Minibinder design against a sunflower reverse transcriptase zinc-binding domain-containing protein

The target is a reverse transcriptase zinc-binding domain-containing protein from Helianthus annuus.

Target sequence: MDMMCCLLCYENYDSHSHLFFECKFSSQVWHMVRQKVGMDTVQPIWGDIVDWLSARVRSKTAANLVTRIAVAATAYVIWQERNARLFKNQLRPPEVISASIFQLIRYKLMGMKLKNTAGV

Starting minibinder sequence: QELKINFSPEKIQKIGDKGFKKAFDVIINEEEDEDEEIEIEEEDDEELVISLLVKAVKNKKKAPELMAKLRSISGDQLSPLFAPFMVLVPKN

In silico complex, binder last:
Amino acid sequence: MDMMCCLLCYENYDSHSHLFFECKFSSQVWHMVRQKVGMDTVQPIWGDIVDWLSARVRSKTAANLVTRIAVAATAYVIWQERNARLFKNQLRPPEVISASIFQLIRYKLMGMKLKNTAGV
Amino acid sequence: QELKINFSPEKIQKIGDKGFKKAFDVIINEEEDEDEEIEIEEEDDEELVISLLVKAVKNKKKAPELMAKLRSISGDQLSPLFAPFMVLVPKN
Repeated sequence: MDMMCCLLCYENYDSHSHLFFECKFSSQVWHMVRQKVGMDTVQPIWGDIVDWLSARVRSKTAANLVTRIAVAATAYVIWQERNARLFKNQLRPPEVISASIFQLIRYKLMGMKLKNTAGV
Repeated sequence: QELKINFSPEKIQKIGDKGFKKAFDVIINEEEDEDEEIEIEEEDDEELVISLLVKAVKNKKKAPELMAKLRSISGDQLSPLFAPFMVLVPKN
């Protein structure tokens, strides 16, 4: 398989570390998400994000679950957009992608309220 | 020599969509199967990879072993898929 240019930014090779989050497109998306989930102080480097989340795995607070959901949702929706550009020739800007991520986060959080009383 | 399975872009997309949705449910429901035996019941390469990914999220003790098996099967073809699942598989 030949190395492919990143379909999100067209400025570098498609790789895991580029996609999450060295890429100009994906970094813009992550910037919008991290502000709302309290991860502004975490470097936008996959390894640092994983380490930050791992240090908090023993604390099962709603806030810690939200950050895990947000990182996972961001990675998934960016991956999904890359594949949509590859296979369906559909292009969505970073703002639309971030909105989709927040919708997914809200959907998952509403599911969690079925397990707990109202609040938070 | 280890067997390497070639995954088409469409198959990679299906693996990601199905695997990620199942992994979300595992996390939301706080499912853990630390004592569960590794079952390989799938003949379909797609379902095999999905099963291994989901089990890695469920079983943190065996997660390194399961991720290594995935890399043995796929090489670097599925590296973009590992990102969502690695964040869901806590260390220790």

Every structure described here, and every gain, loss or lack of change, is a computed estimate rather than a measurement.

The first round tries Leu81Phe in the binder's fourth helix, where the leucine rests against target Trp79. Predicted binding stays about the same. The phenylalanine has no reliable modelled position, so its contacts are unknown, though keeping a hydrophobic side chain beside the tryptophan may be why little changes. The starting design remains the current lead.

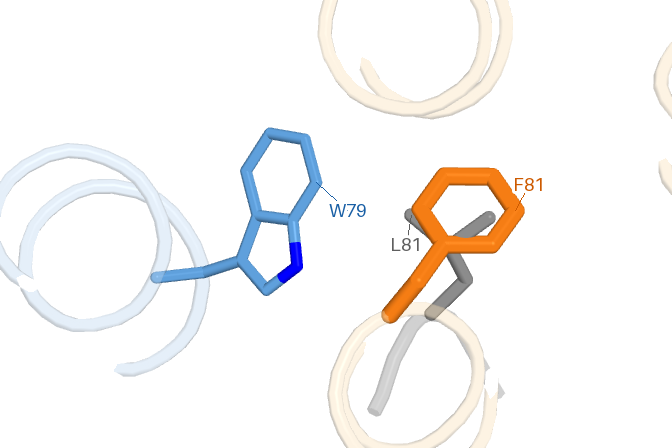
Leu81Phe beside target Trp79, with the old side chain in gray, the new one in orange and target residues in blue. In every panel, a dashed line is a polar contact in that particular model; the text counts only contacts that most of the models share.

Round 2 combines Pro9Ala + Val87Asp. Pro9, in the binder's first helix, touches target Phe87, while Val87, in the fourth, sits against target Trp46, Val71 and Ala72. The predicted effect is negative, and the pair is dropped. The model cannot place this variant with confidence. A carboxylate would be costly to bury among the valine's nonpolar neighbors, but the loss of the proline may also contribute.

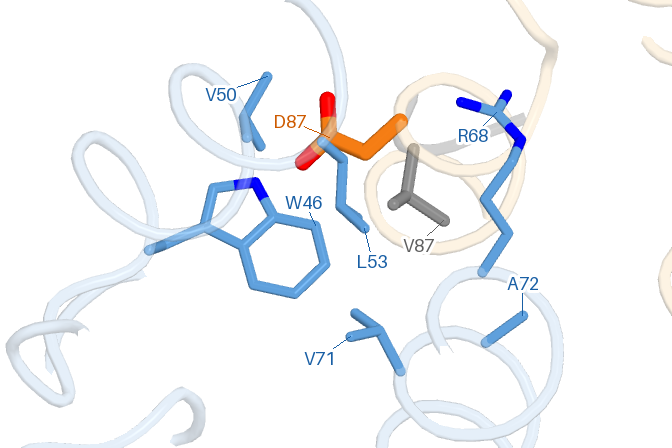
Val87Asp overlaid on the earlier design's pose, near target Trp46, Val71 and Ala72.

Round 3 changes only the binder proline that meets target Phe87, with Pro9Val. The predicted effect is neutral. Valine touches the same ring, so one compact nonpolar side chain seems able to stand in for another in this design. The current lead keeps its proline.

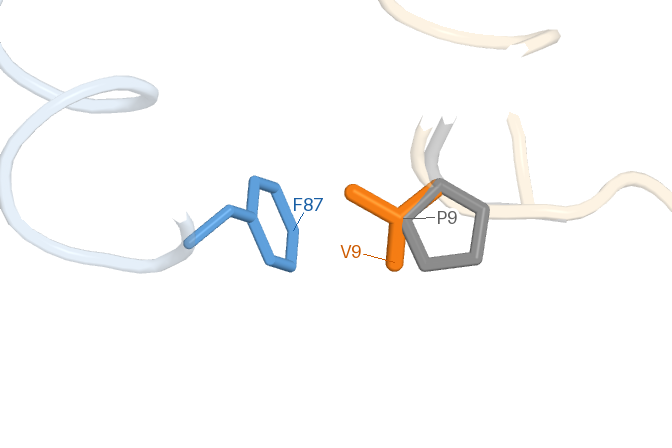
Pro9Val next to target Phe87, with the old binder overlaid on the new pose.

In round 4 the replacement is Pro84Ile, at a fourth-helix position where the proline contacts target Ala75. This variant is predicted to bind better and becomes the current lead. Isoleucine keeps Ala75 and also reaches target Phe20, Tyr76 and Trp79. Its branched side chain probably fills an aromatic-lined hollow that proline leaves partly empty, and it restores a backbone NH that can hydrogen bond within the helix.

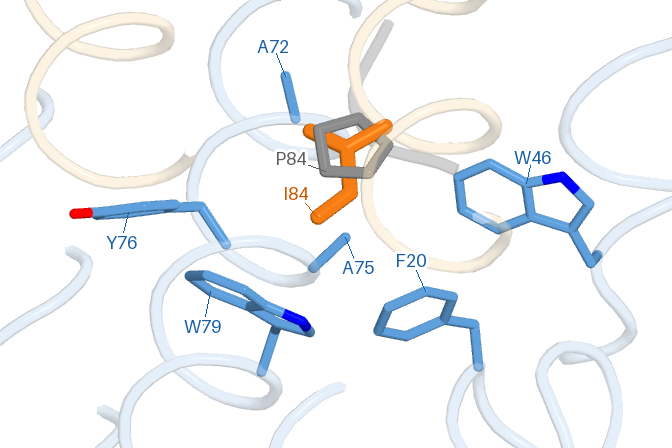
Pro84Ile among target Phe20, Ala75, Tyr76 and Trp79.

Round 5 returns to Pro9Val, now alongside Ile84, again replacing the proline that lies against target Phe87. This time the predicted effect is negative, so Pro9 stays. Valine still touches Phe87, and binder Phe24 gains contact with target Ala72, but hydrogen bonds are lost from binder Gln13 to target Asn83 and from the backbone of binder Leu88 to target Arg68. The local contact does not explain the decline. A small shift of the whole binder might, which would make the effect depend on the surrounding design.

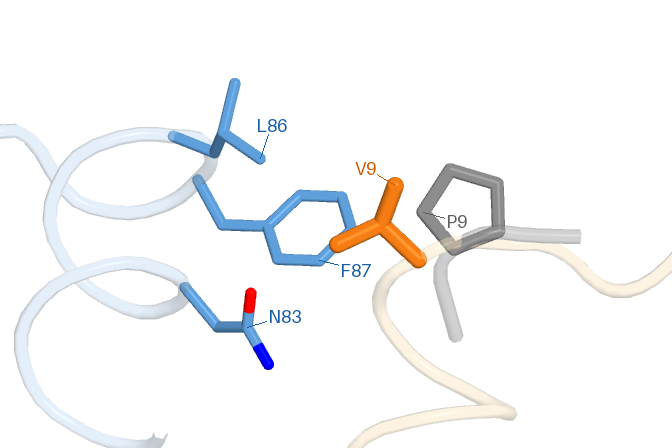
Pro9Val near target Asn83, Leu86 and Phe87.

Round 6 makes Pro9Ile + Asp17Ile, both in the first helix. The proline contacts target Phe87, and the aspartate hydrogen bonds to target Tyr76. Predicted binding is worse, and neither replacement is kept. No dependable pose emerges. An isoleucine side chain cannot supply the aspartate's hydrogen bond, but replacing Pro9 alone has already proved unfavorable in this lead, so the cause could lie at either site.

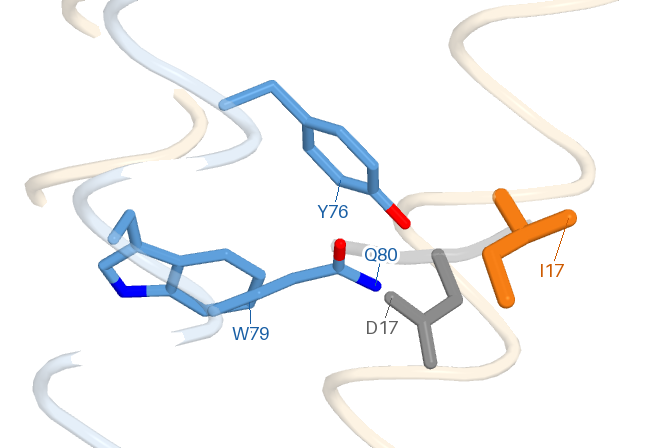
Asp17Ile beside target Tyr76, Trp79 and Gln80.

Ala83Ser, in round 7, adds a hydroxyl to a fourth-helix residue that touches target His16 and Trp46. The prediction is essentially unchanged, and the current lead stands. Serine keeps both neighbors and hydrogen bonds to His16. Elsewhere, the backbone of binder Val87 gains a hydrogen bond to target Arg68, while binder Gln13 loses its bond to target Asn83. The hydroxyl appears to fit, with gains and losses perhaps cancelling out.

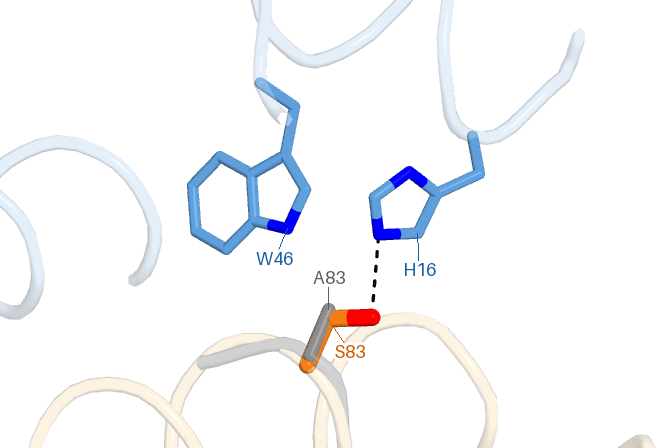
Ala83Ser with target His16 and Trp46.

Round 8 tests Ile84Leu, exchanging the binder isoleucine that sits among target Phe20, Ala75, Tyr76 and Trp79 for its isomer. The leucine version is predicted to bind worse and is set aside. Its placement is uncertain. The two side chains are equal in size and similarly hydrophobic, so shape is the likely difference: isoleucine branches next to the backbone and leucine one carbon farther out.

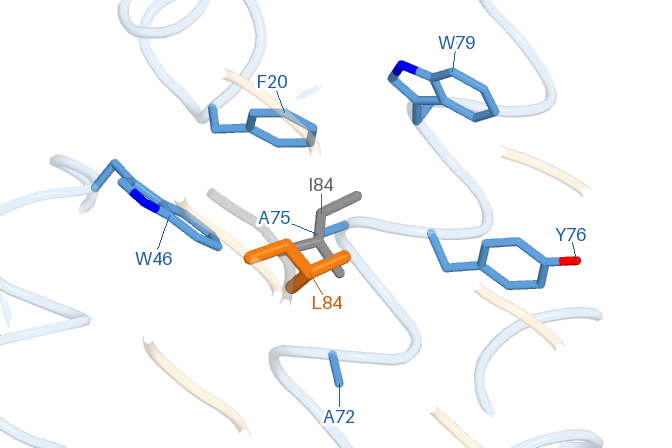
Ile84Leu surrounded by target Phe20, Ala75, Tyr76 and Trp79.

For round 9, Val87Arg replaces the binder valine nestled against target Trp46, Val71 and Ala72. The predicted effect is strongly negative, and the valine is retained. The model finds no trustworthy arrangement for the variant. Arginine is long and charged, probably a poor match for a nonpolar patch that accommodates a compact valine. Here the decline can be assigned to position 87, since nothing else changes.

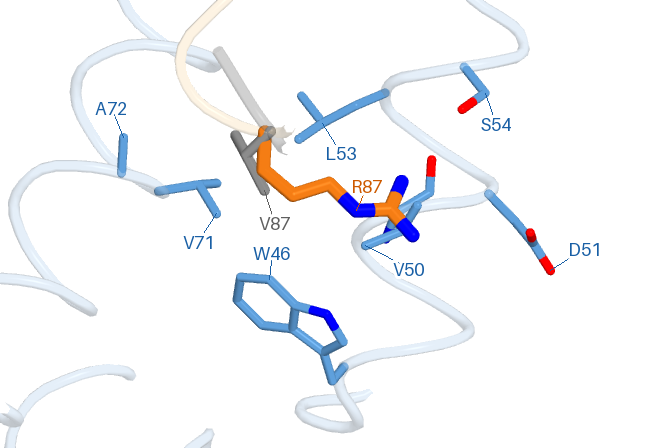
Val87Arg overlaid on the earlier design's pose, near target Trp46, Val50, Leu53, Val71 and Ala72.

Round 10 introduces Pro80Leu in the fourth helix, where the proline contacts target Phe20 and Trp79. There is no clear predicted change, so the proline stays. Leucine holds on to Trp79 and trades Phe20 for target His16, Leu19 and Arg82, while binder Ala83 loses contact with target Trp46. The longer side chain seems to redistribute the packing without improving it.

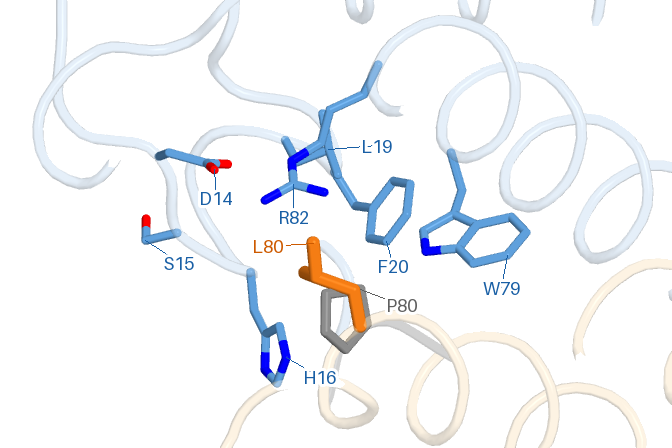
Pro80Leu near target His16, Leu19, Phe20, Trp79 and Arg82.

Round 11 pairs Phe20Leu + Val87Glu. The binder's Phe20, in the first helix, lies across target Ala72, Ala73, Tyr76 and Leu104, and its Val87 meets target Trp46, Val71 and Ala72. The variant is predicted to bind far worse and is discarded. No reliable pose is available. Glutamate would bring charge to the nonpolar patch, as aspartate and arginine do in earlier rounds, and leucine may cover less surface than the ring. Their shares of the loss cannot be separated.

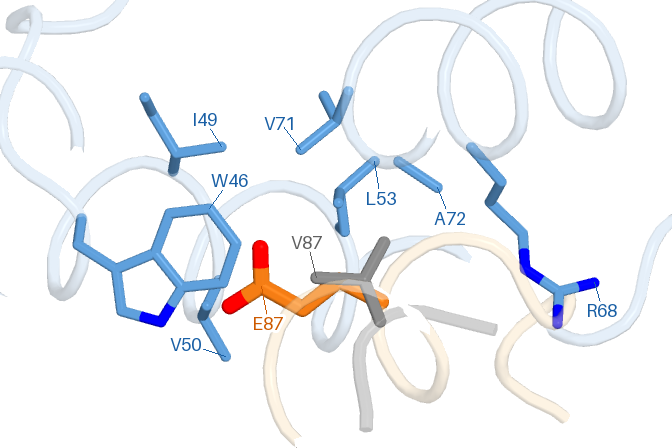
Val87Glu overlaid on the earlier design's pose, near target Trp46, Val71 and Ala72.

The replacement in round 12 is Phe24Asp. This first-helix phenylalanine presses against target Ile69, Leu104 and Lys108. Predicted binding falls sharply, leaving the current lead in place. The aspartate's contacts cannot be established. Although a nearby lysine might seem to invite an acid, the isoleucine, the leucine and the lysine's hydrocarbon stem make a largely greasy surface, which probably needs nonpolar cover.

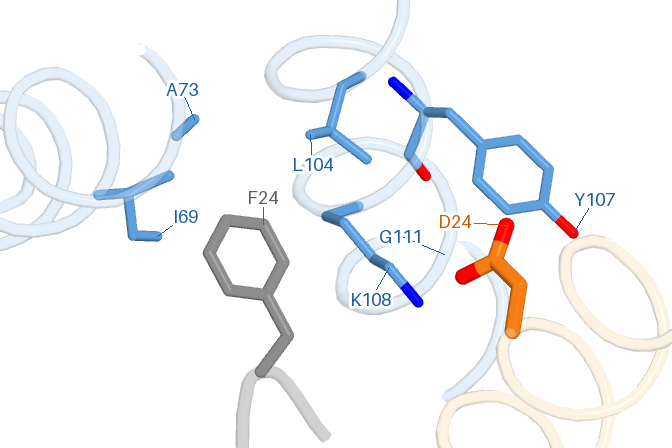
Phe24Asp overlaid on the earlier design's pose, near target Ile69, Leu104 and Lys108.

Round 13 tries Leu88Asp in the fourth helix. The leucine touches target Ala72, and its backbone hydrogen bonds to target Arg68. The effect on predicted binding is negative, so the leucine remains. The variant is not placed with any certainty. A backbone bond does not in itself require leucine, so the likelier cost is lost nonpolar packing, which the prospect of pairing with the arginine apparently does not offset.

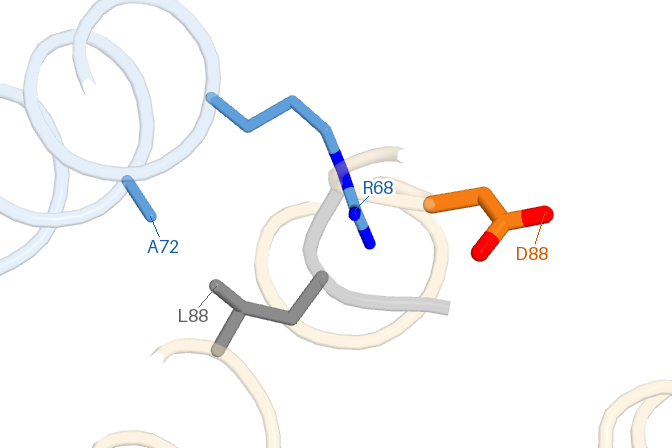
Leu88Asp overlaid on the earlier design's pose, beside target Arg68 and Ala72.

With Gln13Trp, round 14 alters a first-helix residue that leans on target Trp79 and hydrogen bonds to target Asn83. This design is predicted to bind worse and is not carried forward. Its pose is unresolved. The rigid indole may be too bulky for the space, and it cannot reproduce the hydrogen bonding of a flexible amide, even with aromatic target residues nearby.

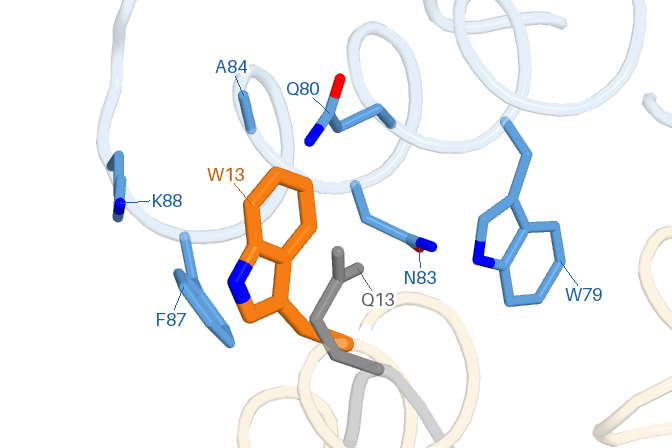
Gln13Trp near target Trp79, Gln80, Asn83 and Phe87.

Round 15 combines Phe24Leu + Leu78Phe. Binder Phe24 contacts target Ile69, Leu104 and Lys108, whereas Leu78, in the fourth helix, makes no consistent contact with the target. The predicted effect is strongly positive, and both replacements enter the current lead. Leu24 keeps the same partners, and Phe78 likewise has no lasting contact. Elsewhere, binder Ile28 and Leu88 now reach target Ile69, and binder Leu81 reaches target Tyr76. The bond from binder Gln13 to target Asn83 and the contact of binder Ala83 with target Trp46 are lost. A smaller but still nonpolar residue at 24 may let the helices settle closer, or Phe78 may adjust the binder's internal packing. Neither replacement is tested alone, so the gain belongs to the pair.

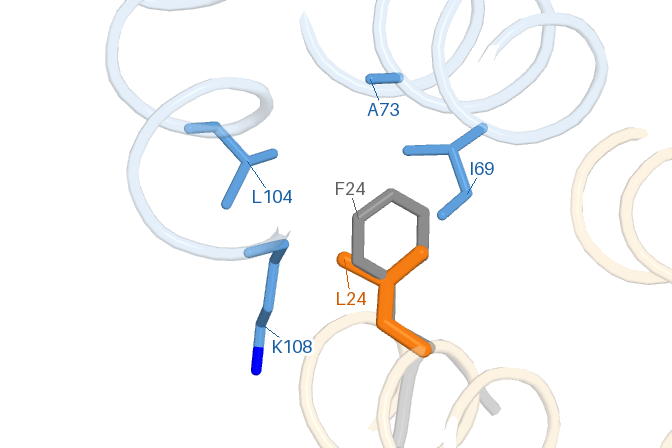
Phe24Leu against target Ile69, Ala73, Leu104 and Lys108.

Round 16 revisits Ala83Ser in the current lead, where the alanine only grazes target His16 and Trp46. The serine version is predicted to bind better and takes over as the current lead. It hydrogen bonds to His16. In the first helix, binder Pro9 gains a backbone hydrogen bond to target Asn83 and a contact with target Leu86, and binder Glu10 meets target Phe87. The His16 bond also forms in round 7 without a net gain. It may count for more now because the alanine has little packing to offer, or the benefit may come through the added first-helix contacts.

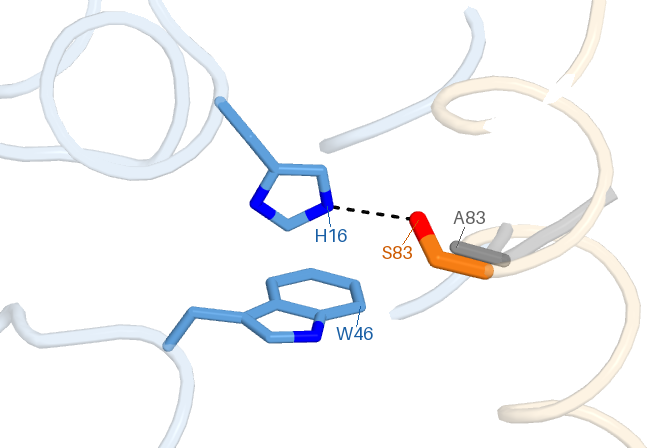
Ala83Ser beside target His16 and Trp46.

Round 17 makes Leu81Asp + Asn92Ser. Binder Leu81 lies against target Tyr76 and Trp79, and Asn92, at the binder's C-terminus, just brushes target Arg58. A large drop in predicted binding follows, and the pair is dropped. There is no dependable model of the new contacts. A charge against the aromatic rings is the more plausible cause, since phenylalanine is tolerated at 81 in the starting design, but the serine's part is not isolated.

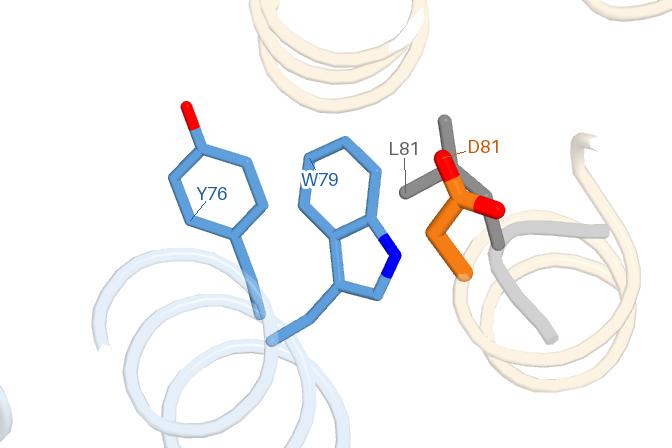
Leu81Asp next to target Tyr76 and Trp79.

Round 18 tries Glu10Met, at a first-helix position touching target Phe87. The predicted effect is neutral, and the glutamate stays. Methionine meets the same ring, and binder Phe20 picks up contact with target Leu104. The contact at position 10 probably relies on the hydrocarbon stem that both side chains share.

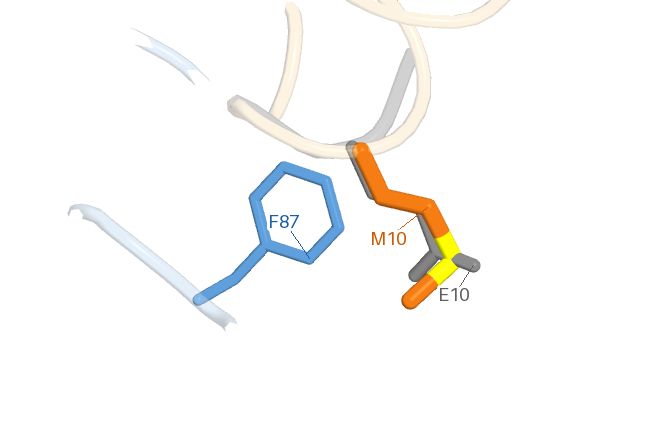
Glu10Met beside target Phe87.

The best design overall is the one from round 16. It carries Phe24Leu + Leu78Phe + Ala83Ser + Pro84Ile, has a confidently modelled interface, and is predicted to bind far better than the starting design.

Final sequence: QELKINFSPEKIQKIGDKGFKKALDVIINEEEDEDEEIEIEEEDDEELVISLLVKAVKNKKKAPELMAKLRSISGDQFSPLFSIFMVLVPKN

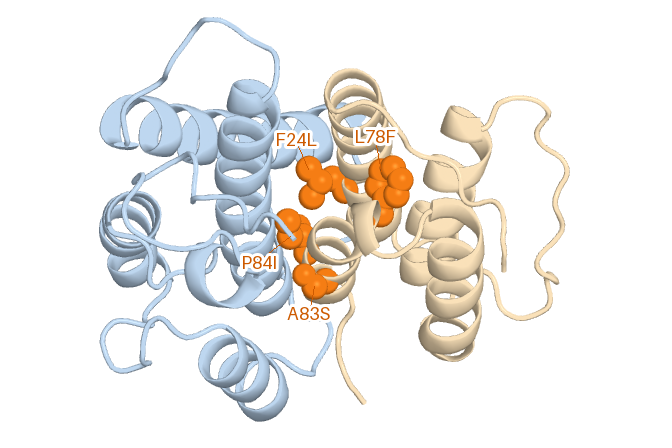
The whole final complex, with the target in pale blue, the binder in pale orange and the side chains that differ from the start as orange spheres.

For this target, the predictions favor well-fitted nonpolar side chains on the binder's first and fourth helices. The fourth does best with isoleucine at 84 among the target's aromatic rings, a compact valine at 87 against target Trp46, Val71 and Ala72, and hydrophobic residues at 81 and 88. On the first helix, Phe20, Leu24 and Ile28 cover the target surface running from Tyr76 past Ile69 and Leu104 to Met112, with Leu24 favored in combination with binder Phe78.

Polar groups are favored where they have a partner. In the final model, binder Ser83 hydrogen bonds to target His16, binder Gln13 to target Gln80 and Asn83, and binder Asp17 to target Tyr76 and Gln80. Binder Asp25 and Glu32 form salt bridges with target Lys108 and Lys60, respectively, though neither is varied.

The predictions argue against charge at binder positions 24, 87 and 88, and probably 81, even where a target lysine or arginine is close. They also disfavor tryptophan at 13, leucine at 84 and, once Ile84 is present, valine in place of Pro9. Larger or greasier side chains at 10 and 80 bring no predicted benefit. The repeated replacements at 9 and 83 suggest that a neutral result is worth retesting after the rest of the interface changes.